Mutating a helical minibinder against a ComF family protein

The site considered here, on a ComF family protein from Macrococcus brunensis, mixes aromatic and aliphatic side chains with acidic and basic ones. A binder must therefore shield nonpolar surface from water without stranding a charge or burying a polar group that has no partner.

The target sequence is MHQYFQPLDRIQVLFDYNDFMKEVIHAYKGRGDIKLAQIFAYLLRGHVSYMKSFDAVIALPTSAEKLKTRGFSQMEEILSHLPVTLCHSLTMASRIKQSELTKKERLKQVNPFTVSSQVHGRVLLIDDIYTTGLTVHHAAEILRSQGVHTVEVLALARP

The starting 65-residue binder is MFNEIAEEFFQLFLELLKDSETKKELRKIYDESDTFEEFARKAREKFGDNKKISDFLKFFPQISQ

Predicted complex (target, then binder):
Amino acid sequence: MHQYFQPLDRIQVLFDYNDFMKEVIHAYKGRGDIKLAQIFAYLLRGHVSYMKSFDAVIALPTSAEKLKTRGFSQMEEILSHLPVTLCHSLTMASRIKQSELTKKERLKQVNPFTVSSQVHGRVLLIDDIYTTGLTVHHAAEILRSQGVHTVEVLALARP
Amino acid sequence: MFNEIAEEFFQLFLELLKDSETKKELRKIYDESDTFEEFARKAREKFGDNKKISDFLKFFPQISQ
């Protein structure tokens, strides 16, 4: 795989990543506050029709170690309060394997995702923070290798 | 009058503020205001230099509508 990615078909970011939003997101991540999940779901309620227009909606997975520690996926908890069916075909290798990579291997930006079941058509990826886009681009590469022809992204915030 | 989700979010925002006098005064302004526009105007008059409150006021209409 080369270092350069095909452009995503669309990237939509909902909120400014200011000092307030940073504190809200940190409080949610640090405390595991399920009440904040309901608030974020409320903010996303106007996007339900958009989400339903896709063949699959995928919350970007966290490593299995984070899931065991927290007891829930943060984005899956948020989306569980909306009438949207999630596709779970995309899985992520352990974060420990990523941390064990040599400096040279990390510079190659090894794609951490695998696909456990067939997915095709138009896919929406949902993430909390869109920074460099490396994670979403890796997900899009794997999905496109499976025949997906449209990958769009909806993120809560972008620095 | 604000909806129940807006009230829950406002309460959570107050918990992020550390100064108890600021929390009390902001709660008072919220309780006495009939519209977001009234709440925002009074909050900015009193706390216009507070960045957390300013950021919250930009965000809150998305919840209170």

The structures and binding effects that follow, however reasonable they seem, are computed and have not been measured. Each mutant is compared with the current lead, initially the starting design, which cannot be placed on the target with confidence.

Swap in Ile5 to Thr, and the binder is predicted to bind about as well as the current lead. The mutation makes a side chain in its first helix smaller and more polar. Neither version has a reliable pose, and the mutation is not retained.

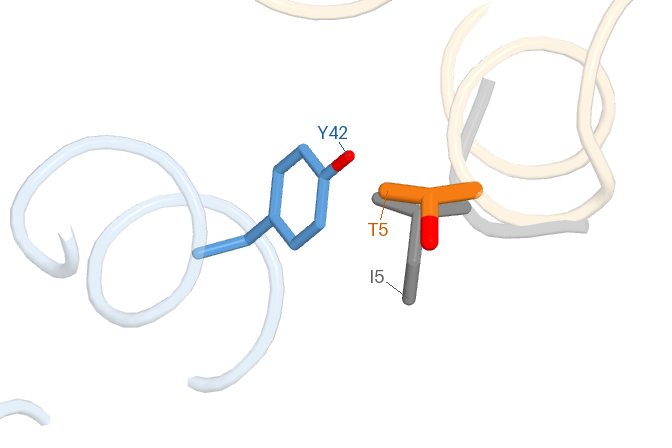
Ile5 to Thr near target Tyr42, with the old side chain gray, the new one orange and target residues blue. Here and below, any dashes link polar atoms that lie close in one sampled model; only those that persist from model to model count as bonds in the text.

For the Phe9 to His mutant, predicted affinity declines. Histidine keeps a ring in the binder's first helix but makes it smaller and polar. Lost hydrophobic surface may be responsible, although without a dependable pose no contact can be blamed. Phe9 stays.

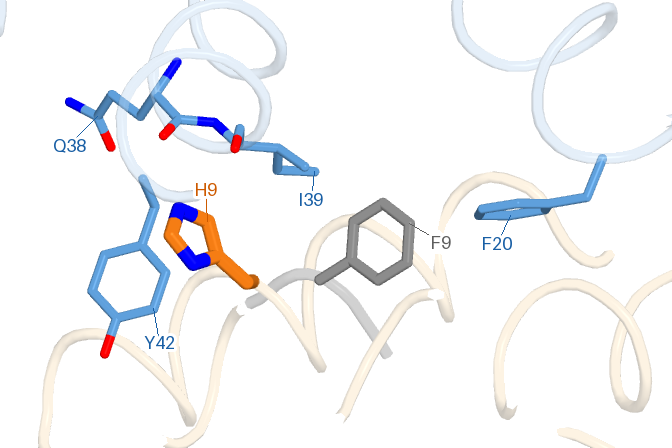
Phe9 to His, with target Phe20, Gln38, Ile39 and Tyr42.

Owing to Ile5 to Asn, Phe13 to Val and Leu16 to Tyr together, the modelled complex weakens. Each makes the first helix either less bulky or more polar at its position. The pose remains uncertain, the effects cannot be separated, and the set is discarded.

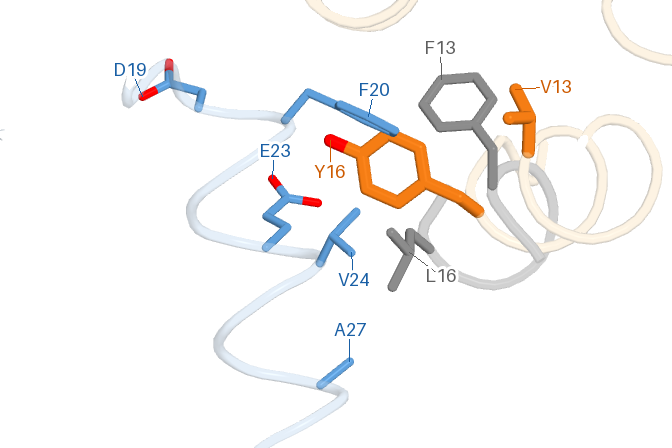
Leu16 to Tyr and Phe13 to Val, with target Phe20, Glu23 and Val24.

If Phe59 to Leu is tested, it should come out level with the current lead. This position in the fourth helix remains hydrophobic, but there is still no trustworthy interface to interpret. The lead is unchanged.

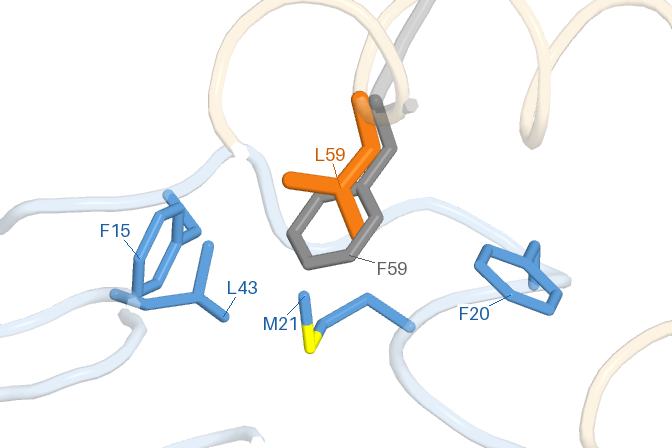
Phe59 to Leu, with target Phe15, Phe20, Met21 and Leu43.

The model suggests that Lys52 to Met leaves affinity higher than before. A confident pose now emerges, with Met52 of the fourth helix lying against target Asp19, Phe20 and Glu23. Although lysine might seem the natural partner for these acids, a flexible, uncharged chain probably covers the neighbouring aromatic ring better. This mutant becomes the lead.

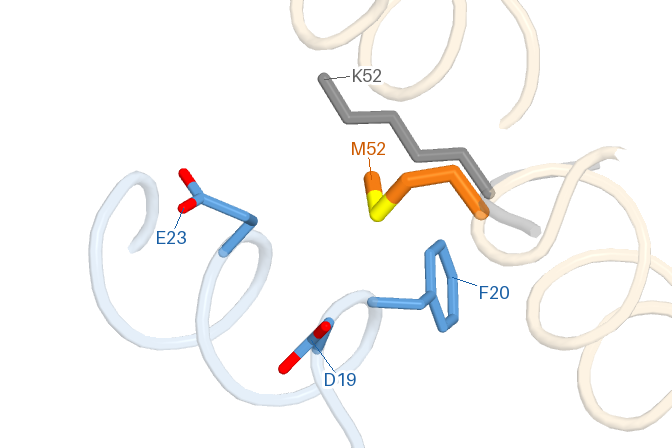
Lys52 to Met, with target Asp19, Phe20 and Glu23.

Swapping in Lys58 to Glu, Phe59 to Met and Ile63 to Ala is expected to leave a weaker binder. In the lead, Lys58 has no persistent partner, Phe59 rests on target Phe15, Phe20, Met21 and Leu43, and Ile63 also meets that leucine. The mutant's placement becomes uncertain, perhaps because this hydrophobic cover is thinned, though the charge reversal may contribute. None is kept.

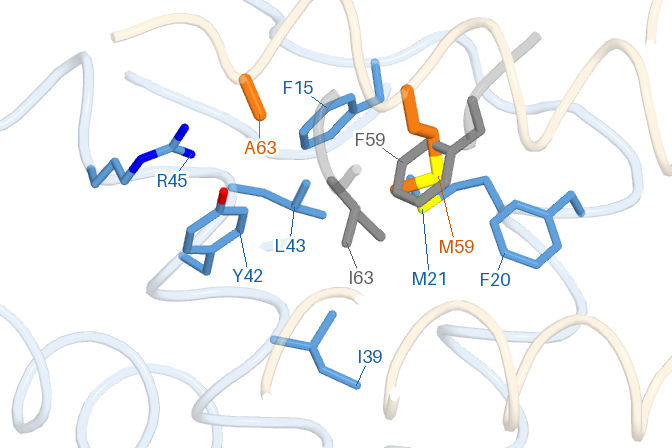
Phe59 to Met and Ile63 to Ala, with target Phe15, Phe20, Met21 and Leu43.

Swap in Asn3 to Ser, and predicted binding ends up much like the current lead's. Asn3, in a loop at the binder's amino terminus, only grazes target Tyr42, and serine makes no lasting contact. So marginal a contact appears dispensable, and the lead stands.

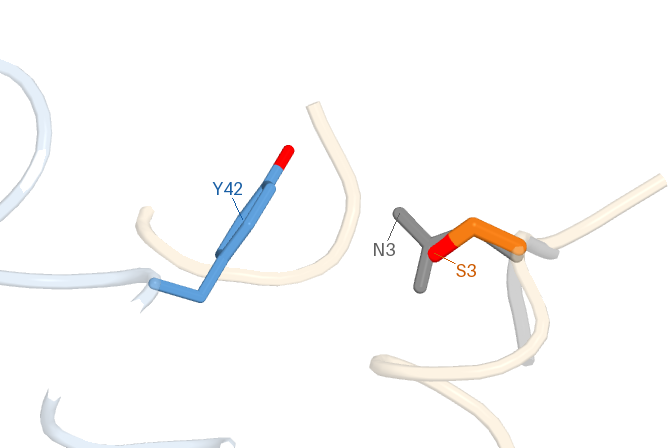
Asn3 to Ser beside target Tyr42.

For Phe59 to Leu, now on the Met52 background, computed affinity holds steady. Leucine still reaches target Phe15, Phe20 and Leu43 but loses Met21. Meanwhile the binder's Leu16 gains contact with target Phe20, and its Asp55 hydrogen-bonds to that residue's backbone. An aromatic ring seems unnecessary at position 59, but with no clear gain Phe59 remains.

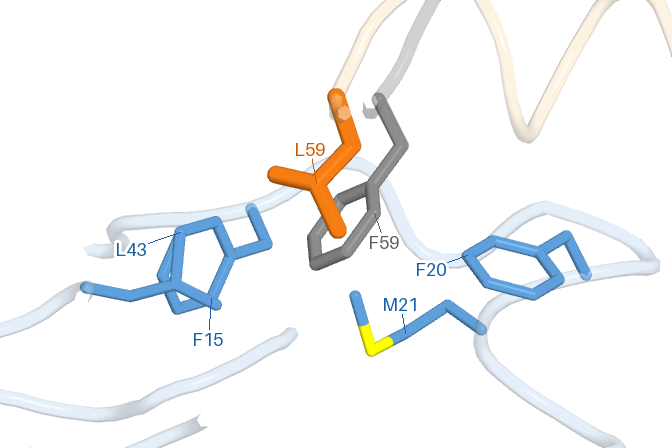
Phe59 to Leu among target Phe15, Phe20, Met21 and Leu43.

Owing to Phe9 to Arg, Asp55 to Met and Gln62 to Leu, the predicted complex weakens sharply. In the lead, Phe9 covers target Phe20, Val24 and Ile39, Asp55 touches target Asn18 and Phe20, and Gln62 brushes target Phe15 and Leu43. No reliable pose survives. A charge in place of Phe9 is a plausible cause, consistent with the histidine result, but is not isolated here. The set is dropped.

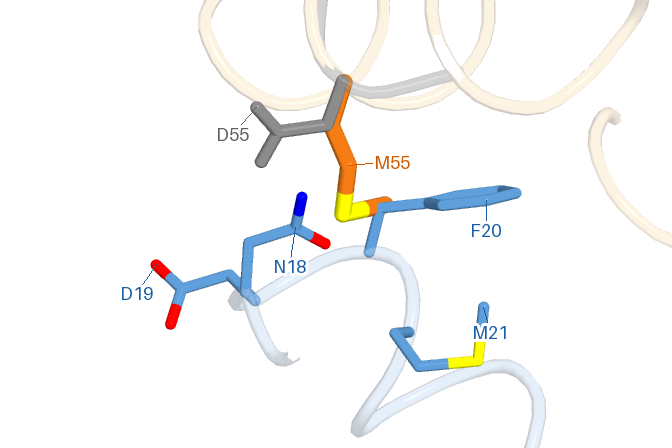
Asp55 to Met, with the mutant laid onto the earlier design's pose near target Asn18, Asp19 and Phe20.

If Met52 to Asn is tested, it should fall behind the current lead. Methionine's contacts with target Asp19, Phe20 and Glu23 give way to an uncertain pose. Since both charged lysine and short, polar asparagine fare worse, the position seems to need nonpolar reach rather than mere neutrality. Met52 is preserved.

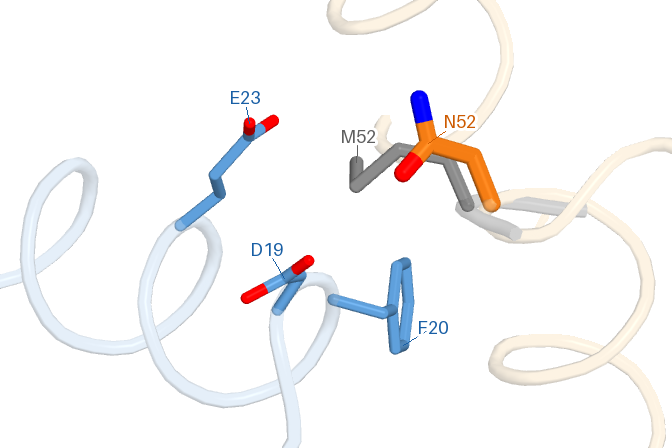
Met52 to Asn, with target Asp19, Phe20 and Glu23.

With Phe13 to Leu, Leu16 to Phe and Gln62 to Gly, the model suggests higher affinity than before. Leu13 maintains the contact with target Phe20, while Phe16 adds that ring to the target Glu23 and Val24 already touched by leucine. Gly62 gives up only glancing contacts. Elsewhere, the binder's Glu8 gains target Ile39 and its Phe9 gains target Leu43, which Phe59 and Ile63 release; Met52 loses target Glu23. Moving the aromatic bulk one helical turn may improve the fit, but the credit is shared, and all three mutations enter the lead.

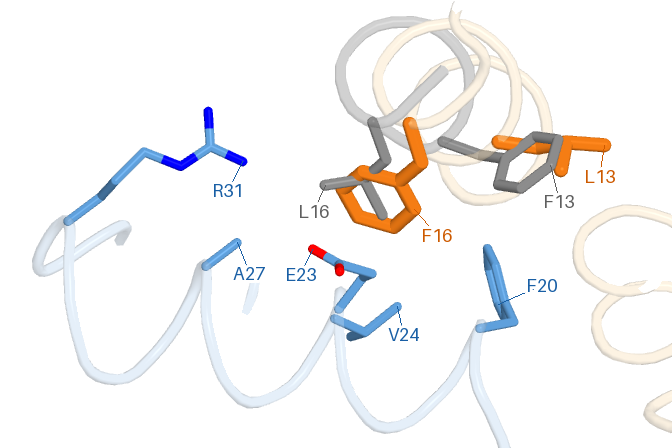
Leu16 to Phe and Phe13 to Leu, with target Phe20, Glu23, Val24 and Ala27.

Swapping in Ser54 to Asn, Asp55 to Gly and Pro61 to Arg is predicted to give a stronger binder. Positions 54 and 61 make no steady target contact before or after. Asp55 touches target Asn18 and hydrogen-bonds to the backbone of target Asp19, but lies close to that residue's negative charge. Gly55 removes the repulsion and bonds to Asn18 through its own backbone. The binder's Phe9 also gains target Val24 and Leu36, although its Glu8 approaches the like charge of target Asp33. Charge relief may help, as may removing a proline from the fourth helix. All three are carried forward.

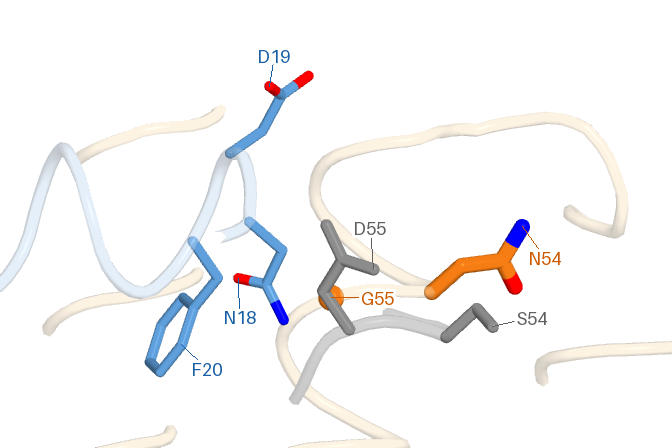
Asp55 to Gly and Ser54 to Asn, with target Asn18, Asp19 and Phe20.

Swap in Glu7 to Arg, Phe59 to Met and Ile63 to Ala, and the binder ends up weaker in the prediction. Position 7 stays clear of the target. Met59 retains target Phe20 and Met21 but trades Phe15 for Leu43. Ala63 abandons target Phe15 and Leu43 for Tyr42, which it touches and hydrogen-bonds to through its backbone. The binder's Phe9 loses target Val24 and Leu36. Lost nonpolar contact probably outweighs the new bond, and the lead is unchanged.

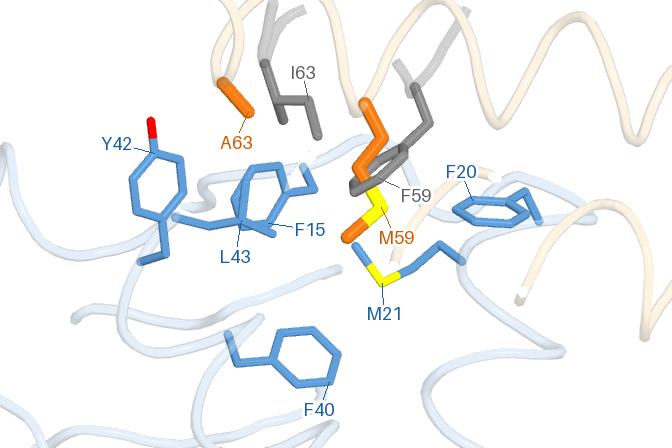
Phe59 to Met and Ile63 to Ala, with target Phe15, Phe20, Tyr42 and Leu43.

For the Ile63 to Pro mutant, modelled affinity declines. Isoleucine lies against target Phe15 and Leu43, whereas proline holds no contact. The binder's Phe59 picks up target Leu43, but its Phe9 loses target Leu36. Proline lacks both isoleucine's reach and a backbone amide hydrogen, so poorer packing or a disturbed helix end could be responsible. Ile63 is kept.

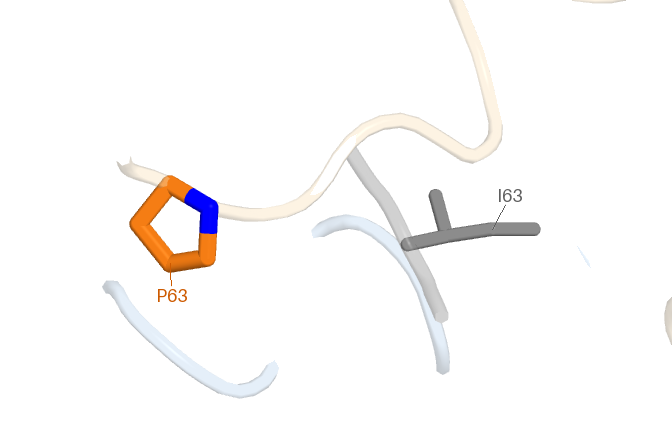
Ile63 to Pro, with the old binder laid onto the new pose and no target residue close enough to draw.

Owing to Leu12 to Thr, the predicted complex strengthens. The pose shifts: Leu12 contacts target Leu36, whereas Thr12 meets target Lys35 and Ile39. The binder's Phe9 leaves target Phe20 and gains Gln38 and Tyr42, and its Leu13 gains target Ile39. Its Glu8 loses that isoleucine but escapes the repulsion from target Asp33. A smaller side chain may let the first helix settle differently, and this mutant becomes the lead.

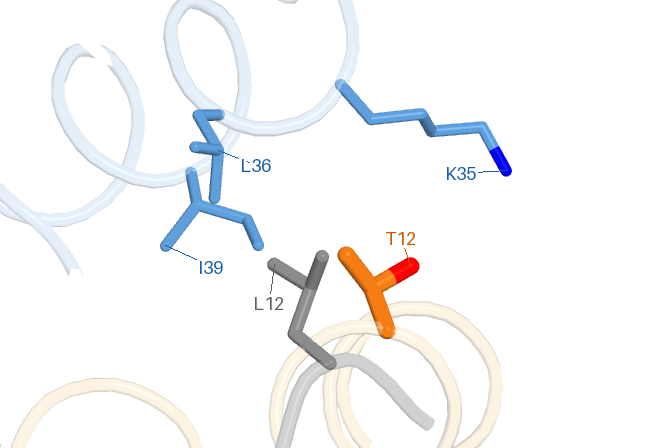
Leu12 to Thr, with the old binder laid onto the new pose beside target Lys35, Leu36 and Ile39.

If Glu8 to Pro, Phe9 to Gln and Lys18 to Phe are tested together, they should come out far behind the current lead. Pro8 forfeits a salt bridge with target Lys35 and may distort the first helix. Gln9 keeps target Ile39 but loses Gln38 and Tyr42. In the binder's loop, Phe18 exchanges a salt bridge with target Glu23 for contact with target Phe20, from which the binder's Leu13 and Phe16 withdraw. Any of these losses could matter, and the set is rejected.

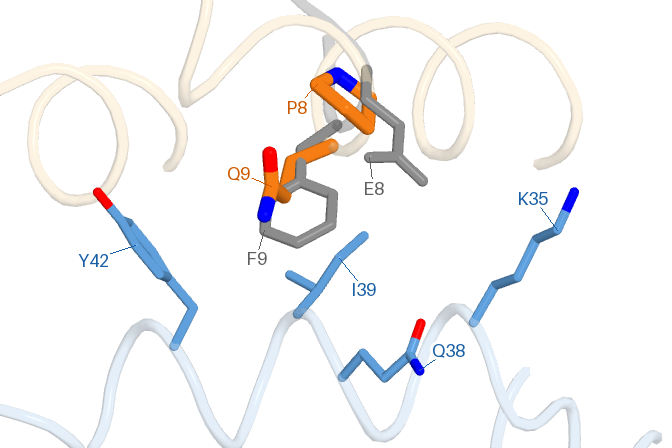
Phe9 to Gln and Glu8 to Pro, with target Lys35, Gln38, Ile39 and Tyr42.

With Leu13 to Phe, Leu17 to Met and Ile63 to Val, the model suggests much lower affinity than before. Phe13 retains target Phe20 but loses Ile39, Met17 loses leucine's contact with target Phe20, and Val63 still meets target Leu43. The binder's Phe9 returns to target Phe20 from Gln38 and Tyr42, and its Thr12 loses target Ile39. These conservative changes seem partly to undo the shifted arrangement, though the contacts do not single out a cause. None is adopted.

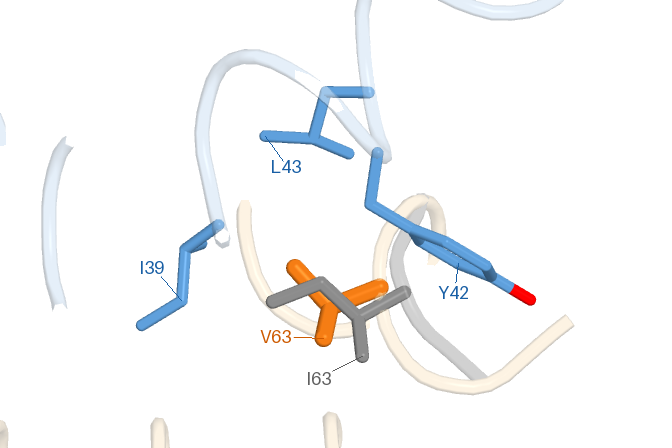
Ile63 to Val, with target Ile39, Tyr42 and Leu43.

The best design overall carries Leu12 to Thr, Phe13 to Leu, Leu16 to Phe, Lys52 to Met, Ser54 to Asn, Asp55 to Gly, Pro61 to Arg and Gln62 to Gly. It has a confidently modelled interface and is predicted to bind far better than the starting design.

Its sequence is MFNEIAEEFFQTLLEFLKDSETKKELRKIYDESDTFEEFARKAREKFGDNKMINGFLKFFRGISQ

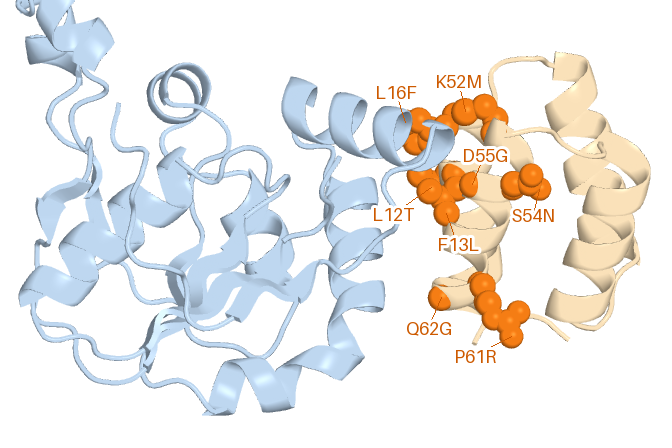
The final complex, with the target pale blue, the binder pale orange and side chains that differ from the start as orange spheres.

The predictions favor a binder that surrounds target Phe20 with hydrophobic side chains, here Leu13, Phe16, Leu17, Met52, Phe56 and Phe59, and extends that cover toward target Ile39, Tyr42 and Leu43. On the binder, they favor a long nonpolar chain at position 52, phenylalanine at 9, a large hydrophobe at 59, where leucine also served, and isoleucine at 63. Small threonine is preferred to leucine at 12, while Leu13, Phe16 and Gly55 are supported only within combined mutations. At the rim, the binder's Glu8, Lys18 and Lys58 form modelled salt bridges with target Lys35, Glu23 and Asp16, respectively, although none is tested alone. The predictions argue against polar or charged replacements at binder positions 9 and 52, proline at 63 and, more tentatively, acidic side chains facing target Asp19 or Asp33.